# An antibody fragment against a bacterial MmcQ/YjbR family protein

A lysine near the start of a helix was the most distinctive residue of the site, met by both chains of the starting antibody Fv. The target was a bacterial MmcQ/YjbR family DNA-binding protein, or possibly one domain of it. All structures were modeled and all binding outcomes predicted from them, not measured.

Target sequence: MPTNNFPFDLVRKLAMTLPNVVEGTVHGAPSWKLNGKLLACQAVHKSAEPNSLLVKMSPADRKQLLSAEPDTYYVTEHYANASVILVRLDQINSKALKSLLKTSWLFLSEE

Starting design: VH: QVQLVQSGGGLVKPGGSLRLSCAASGFISIFATMSWIRQAPGKGLEWVSDIEGPDGTAEYADFVKGRLTISRDNVKNSMYLHMNSLRVEDTAVYYCARQRARRHVWGQGTLVTVSA VL: EIVMTQSPGTLSLSPGETATLSCRASQMLYGYGLAWYQQRRGQAPRLLIYGASNRATDTPDRFRGSGSGTDFILTISRLEPEDFAVYYCQYNDVDDYTFGQGTKLEIK

Numbering runs sequentially along each chain. The lysine, target Lys95, formed a salt bridge with heavy-chain Asp50 and a hydrogen bond with light-chain Tyr97. Each variant was made from the best design so far and compared with it.

## Variant 1: Heavy-chain Ala101

Introduced into the starting design, heavy-chain Ala101 to Asn produced a predicted loss in binding. This CDR-H3 alanine had rested against target Thr72 and Ile92, its backbone hydrogen-bonded to Glu69 and Asn93. The variant could not be placed reliably, so crowding by the larger, polar side chain was only a possible explanation.

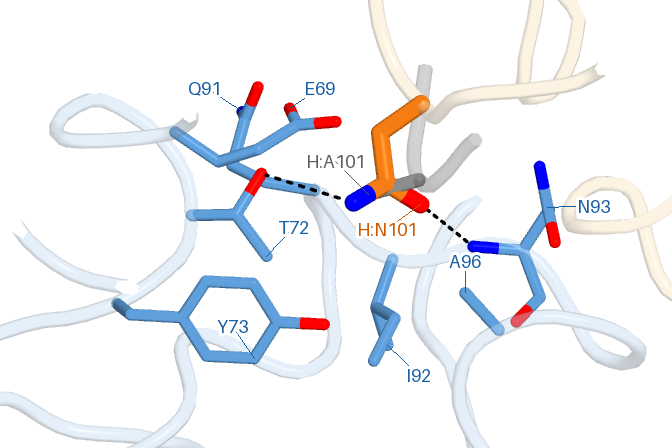
Heavy-chain Ala101 to Asn near target Glu69, Thr72, Ile92 and Asn93, with the old side chain gray, the new one orange and target residues blue. In every panel, a dashed line is a polar contact in that particular model; the description keeps to bonds found in a majority of the models.

## Variant 2: Light-chain Tyr32

For the light-chain Tyr32 to Thr variant, binding was expected to be weaker. The CDR-L1 ring had covered target Phe6 and Leu10, whereas threonine reached only Leu10. Contacts gained elsewhere apparently did not offset the lost hydrophobic packing.

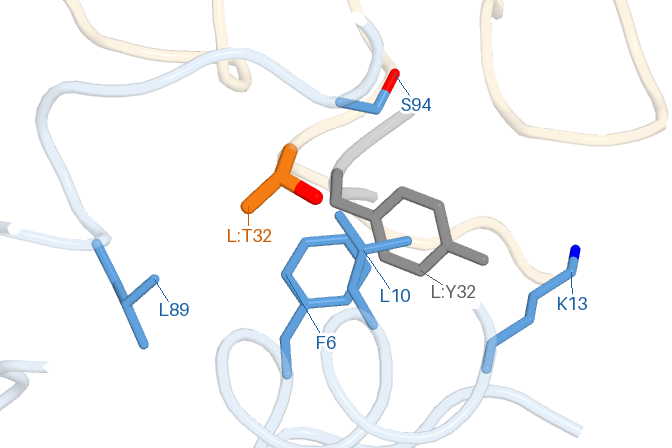
Light-chain Tyr32 to Thr beside target Phe6 and Leu10.

## Variant 3: Heavy-chain Asp50 and Asp55, light-chain Asp95

Following heavy-chain Asp50 to Ser, heavy-chain Asp55 to Thr and light-chain Asp95 to Asn, the binder was predicted to bind far less tightly. The CDR-H2 aspartates had paired with target Lys95 and Lys102, while light-chain Asp95 grazed Lys13. No dependable complex emerged. Removing negative charge opposite lysines was a plausible cause, but no single mutation could be blamed.

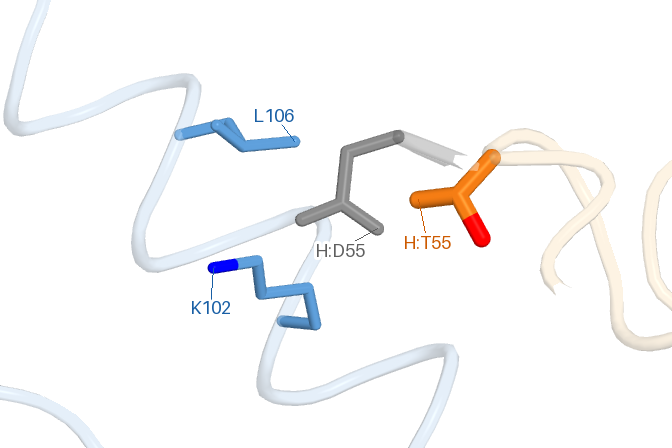
Heavy-chain Asp55 to Thr beside target Lys102 and Leu106.

## Variant 4: Light-chain Tyr32

Judged against the starting design, light-chain Tyr32 to Ser conferred greatly diminished predicted binding. Its binding geometry was uncertain, but serine offers even less nonpolar surface than threonine to target Phe6 and Leu10, which may explain the larger loss.

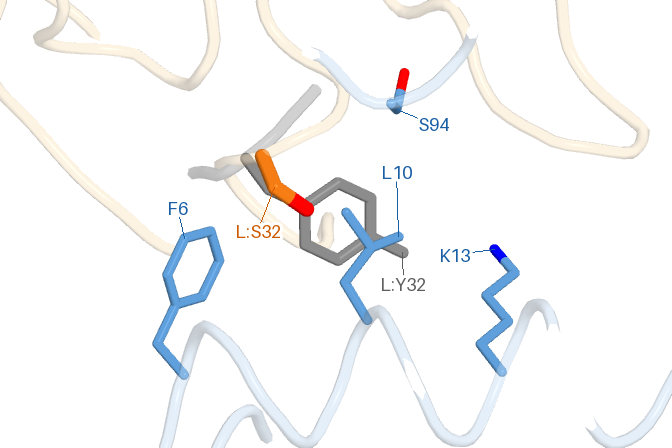
Light-chain Tyr32 to Ser beside target Phe6 and Leu10.

## Variant 5: Light-chain Asp93

Light-chain Asp93 to Pro was expected to leave the complex about as strong as before. In CDR-L3, a salt bridge to target Lys13 gave way to a backbone hydrogen bond with Ser94. The exchange appeared even, and the starting design was retained.

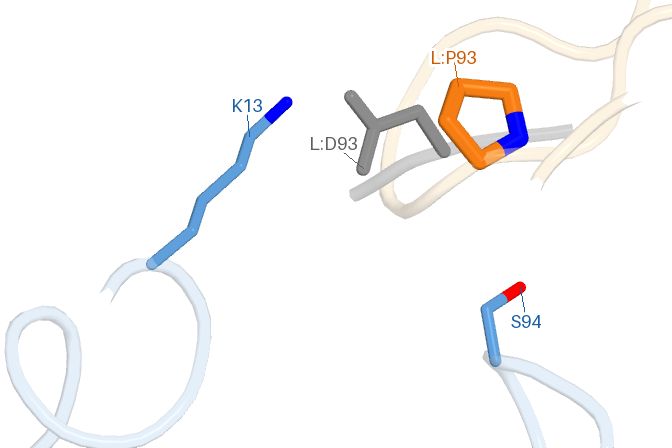
Light-chain Asp93 to Pro beside target Lys13 and Ser94.

## Variant 6: Light-chain Val94

Introduced into this binder, light-chain Val94 to Glu was a predicted improvement for binding. Valine had leaned on target Leu14. Glutamate kept that contact, extended to Lys13 and formed a salt bridge with Lys98, so its length and charge seemed to suit these lysines. The mutation was carried forward.

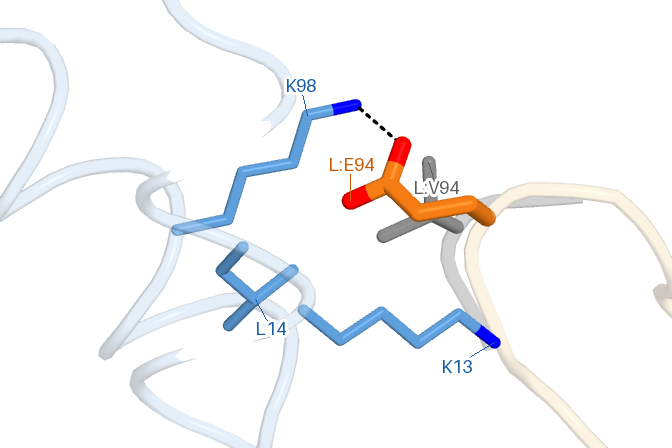
Light-chain Val94 to Glu among target Lys13, Leu14 and Lys98.

## Variant 7: Heavy-chain Ile30

Introduced into the best design so far, heavy-chain Ile30 to Arg produced a predicted gain in binding. This CDR-H1 isoleucine had only skimmed target Asp61, Ser99 and Thr103. The long, positive arginine formed a salt bridge with Asp61, the likely source of the gain, and was kept.

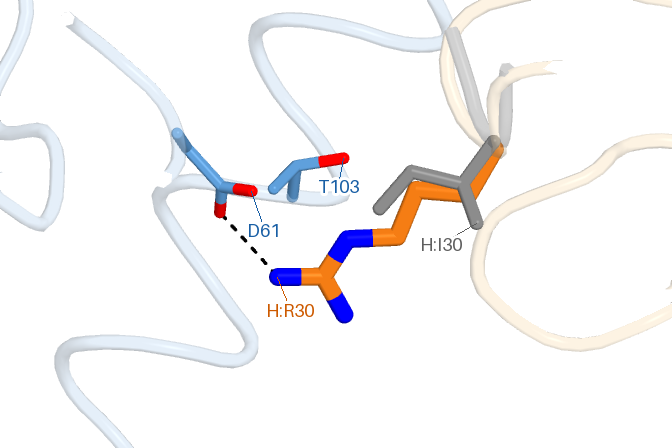
Heavy-chain Ile30 to Arg beside target Asp61 and Thr103.

## Variant 8: Heavy-chain Glu52

For the heavy-chain Glu52 to Phe variant, binding was expected to be weaker than that of the best design so far. The CDR-H2 glutamate had bridged target Lys98 and Lys102. Phenylalanine lay against Lys95 and Lys98 but could not pair with their charges, and heavy-chain Phe31 lost touch with target Met57 and Leu100. Packing seemed a poor substitute for charge here.

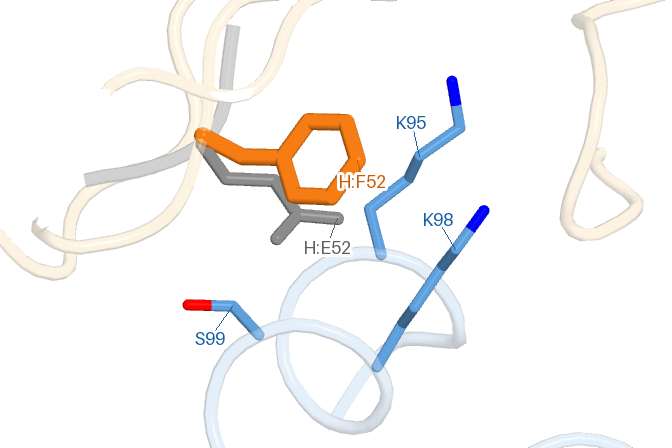
Heavy-chain Glu52 to Phe near target Lys95, Lys98 and Ser99, with the old binder laid onto the new pose.

## Variant 9: Heavy-chain Arg100, light-chain Tyr30 and Tyr50

Following heavy-chain Arg100 to Leu, light-chain Tyr30 to Lys and light-chain Tyr50 to Glu, the binder was predicted to bind more tightly. Leu100 gave up the arginine's salt bridge to target Glu69 but still packed there, and the backbones of heavy-chain Arg102 and Arg103 gained hydrogen bonds to that glutamate.

Light-chain Lys30 replaced a residue with no stable contact and brought like charge near target Lys13. At framework position 50, tyrosine had engaged the target loop from Asp90 to Asn93, whereas glutamate merely brushed Asn93. These contacts did not readily explain the gain. All three mutations were carried forward, with none individually credited.

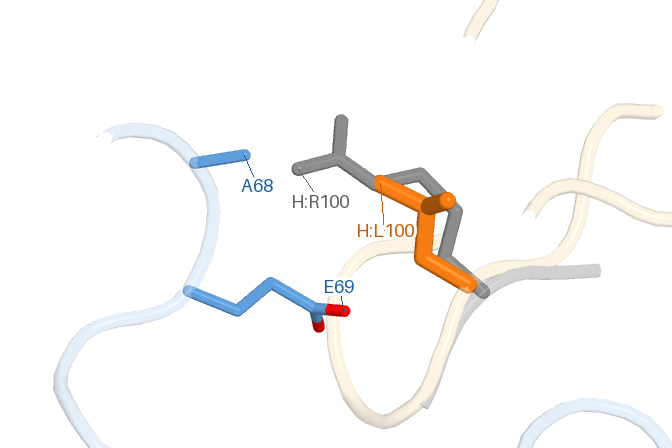
Heavy-chain Arg100 to Leu beside target Ala68 and Glu69.

## Variant 10: Light-chain Tyr32

Judged against the best design so far, light-chain Tyr32 to Thr conferred diminished predicted binding. Tyrosine had spanned target Phe6, Leu10 and Ser94, while threonine scarcely reached Phe6. As in the earlier background, this patch appeared to need a large side chain.

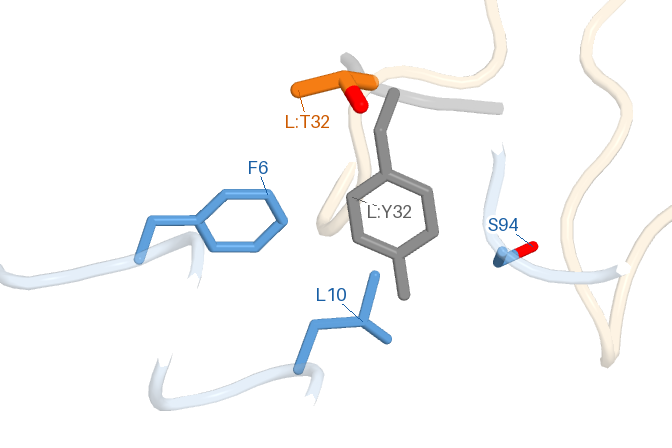
Light-chain Tyr32 to Thr beside target Phe6, Leu10 and Ser94.

## Variant 11: Heavy-chain Thr57

Heavy-chain Thr57 to Ser was expected to leave the complex essentially unchanged. Both residues sat at the fringe of CDR-H2, just within reach of target Lys102, so the missing methyl group probably mattered little. Threonine was retained.

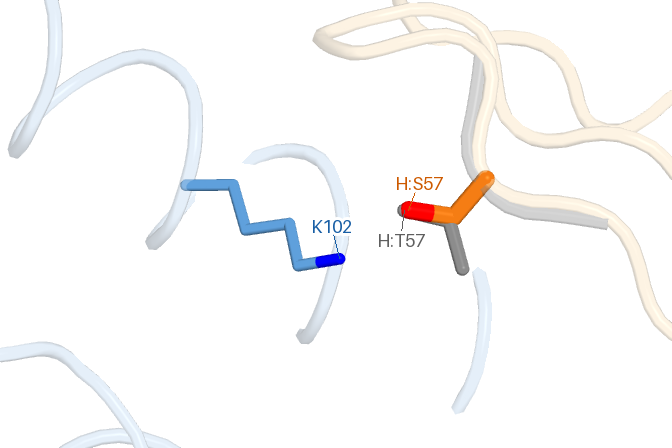
Heavy-chain Thr57 to Ser near target Lys102.

## Variant 12: Light-chain Glu50

Introduced into this binder, light-chain Glu50 to Tyr was a large predicted setback for binding. Glutamate had brushed target Asn93, and the restored tyrosine only grazed Asp90 and Gln91. Elsewhere, light-chain Asn92 and Asp93 lost hydrogen bonds to target Lys95, although light-chain Tyr97 gained one. The reversal showed that Glu50 mattered in this background, perhaps indirectly, but the contacts did not account for the size of the loss.

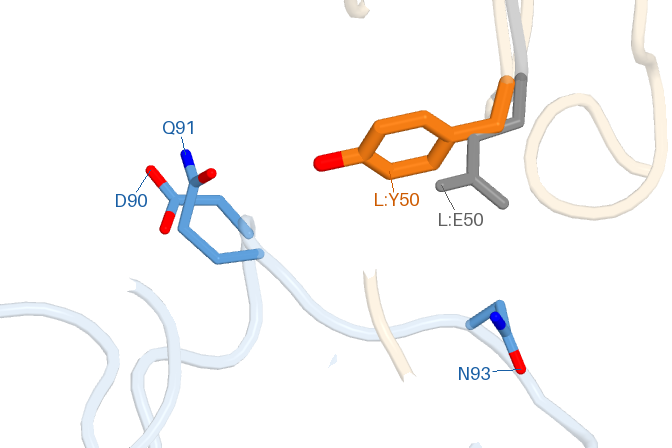
Light-chain Glu50 to Tyr beside target Asp90, Gln91 and Asn93.

## Variant 13: Heavy-chain Phe31 and Asp50, light-chain Glu50

Introduced together, heavy-chain Phe31 to Met, heavy-chain Asp50 to Trp and light-chain Glu50 to Arg produced a predicted loss in binding. In CDR-H1, methionine kept the ring's contacts with target Asp61, Leu65, Leu100 and Thr103 but missed Met57. Tryptophan replaced the salt bridge to target Lys95 with packing, and arginine made only glancing contact with Asp90 and Gln91. Any of these could have contributed.

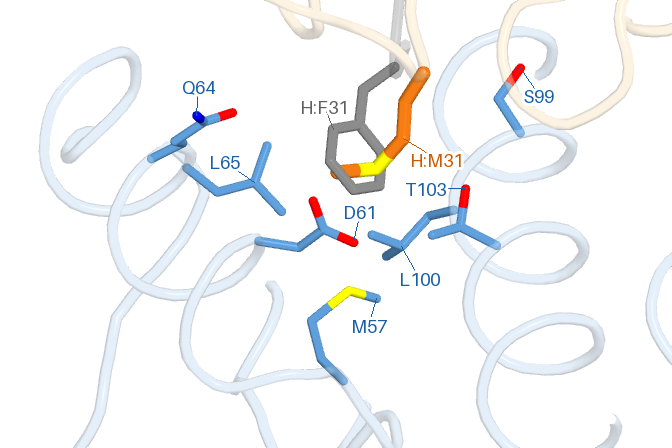
Heavy-chain Phe31 to Met among target Met57, Asp61, Leu65, Leu100 and Thr103.

## Variant 14: Heavy-chain Ala101

For the heavy-chain Ala101 to His variant, binding was expected to be far weaker. Histidine added contacts with target Gln91 and Ala96 but lost the alanine's packing against Ile92, while neighboring heavy-chain Leu100 came away from target Glu69 and Asn93. Together with the asparagine variant, this suggested that larger residues disturbed the close fit of CDR-H3.

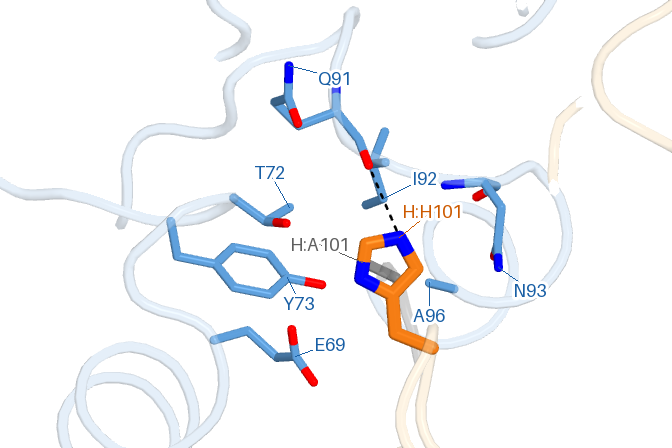
Heavy-chain Ala101 to His among target Glu69, Thr72, Gln91, Ile92, Asn93 and Ala96.

## Variant 15: Light-chain Glu94

Following light-chain Glu94 to Val, the binder was predicted to bind about as tightly as the best design so far. Glutamate, by now paired with target Lys13, gave way to a valine nestled against Leu14, Ser94, Lys95 and Lys98. Packing apparently compensated for the salt bridge, so the earlier advantage of glutamate seemed to depend on background. Glu94 was retained.

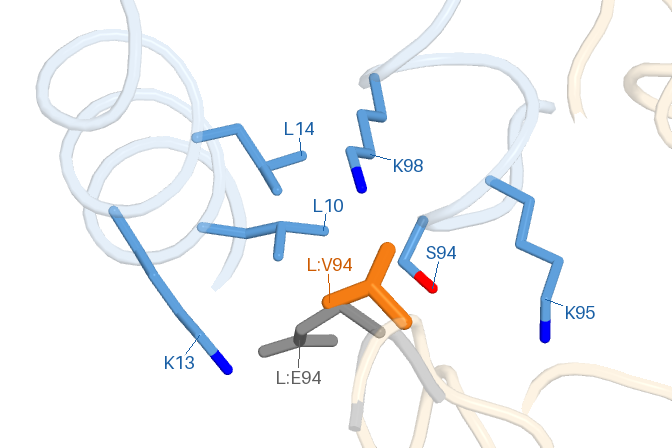
Light-chain Glu94 to Val among target Lys13, Leu14, Ser94, Lys95 and Lys98.

## Variant 16: Heavy-chain Phe31

Judged against the best design so far, heavy-chain Phe31 to Val conferred diminished predicted binding. Valine still met target Leu65, Leu100 and Thr103 and gained a backbone hydrogen bond to Ser99, but fell short of Met57 and Asp61. It probably underfilled this largely hydrophobic patch.

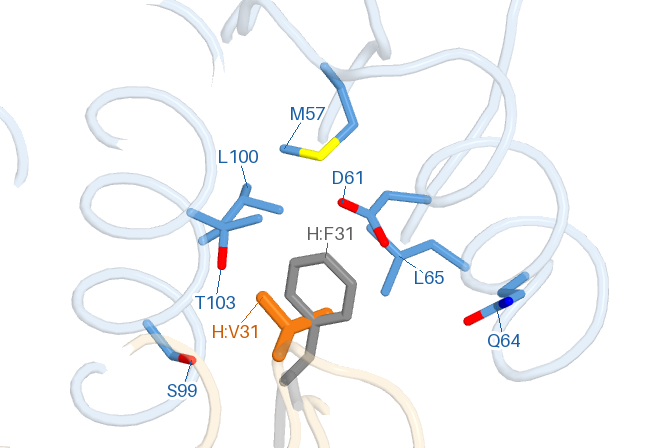
Heavy-chain Phe31 to Val among target Met57, Asp61, Leu65, Ser99, Leu100 and Thr103.

## Variant 17: Heavy-chain Phe31

Heavy-chain Phe31 to Leu was expected to weaken the complex. Although larger than valine, leucine also missed target Met57 and Asp61, and heavy-chain Ser29 lost its hydrogen bond to target Gln64. Hydrophobicity alone seemed insufficient without the reach of the ring.

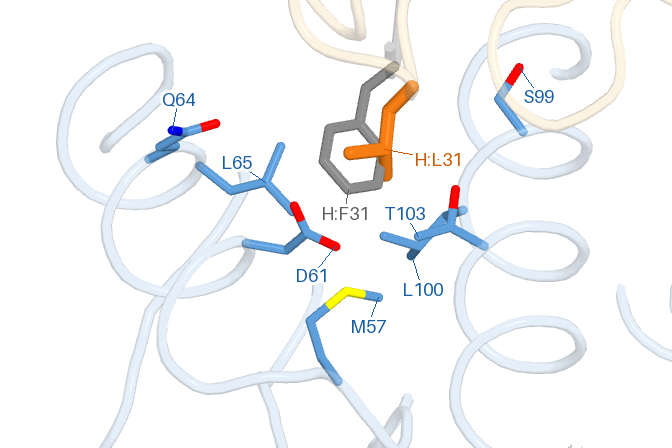
Heavy-chain Phe31 to Leu among target Met57, Asp61, Gln64, Leu65, Leu100 and Thr103.

## The final design and the preferences of the target

Variant 9 was the overall best, with a confidently modeled interface and far better predicted binding than the start. It carried heavy-chain Ile30 to Arg and Arg100 to Leu, and light-chain Tyr30 to Lys, Tyr50 to Glu and Val94 to Glu.

Final design: VH: QVQLVQSGGGLVKPGGSLRLSCAASGFISRFATMSWIRQAPGKGLEWVSDIEGPDGTAEYADFVKGRLTISRDNVKNSMYLHMNSLRVEDTAVYYCARQLARRHVWGQGTLVTVSA VL: EIVMTQSPGTLSLSPGETATLSCRASQMLKGYGLAWYQQRRGQAPRLLIEGASNRATDTPDRFRGSGSGTDFILTISRLEPEDFAVYYCQYNDEDDYTFGQGTKLEIK

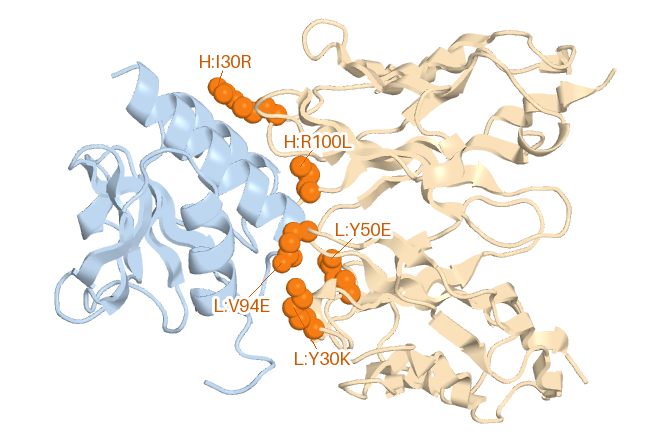
The whole final complex, with the target pale blue, the binder pale orange and the side chains that differ from the start as orange spheres.

The predictions favored aromatic rings on both hydrophobic patches: heavy-chain Phe31 against target Met57, Leu65 and Leu100, and light-chain Tyr32 against target Phe6 and Leu10. They also favored complementary charge, with heavy-chain Arg30 opposite target Asp61 and acidic CDR-H2 residues opposite target Lys95, Lys98 and Lys102. Among those acids, only Glu52 was tested alone.

A small residue was preferred at heavy-chain 101, where the backbone bonded to the target loops. Glutamate was preferred to tyrosine at light-chain 50, despite little direct contact, while heavy-chain 57 and light-chain 93 and 94 tolerated the alternatives tried. The changes to avoid, according to the models, were shrinking the aromatic residues, enlarging heavy-chain Ala101 and stripping negative charge from CDR-H2.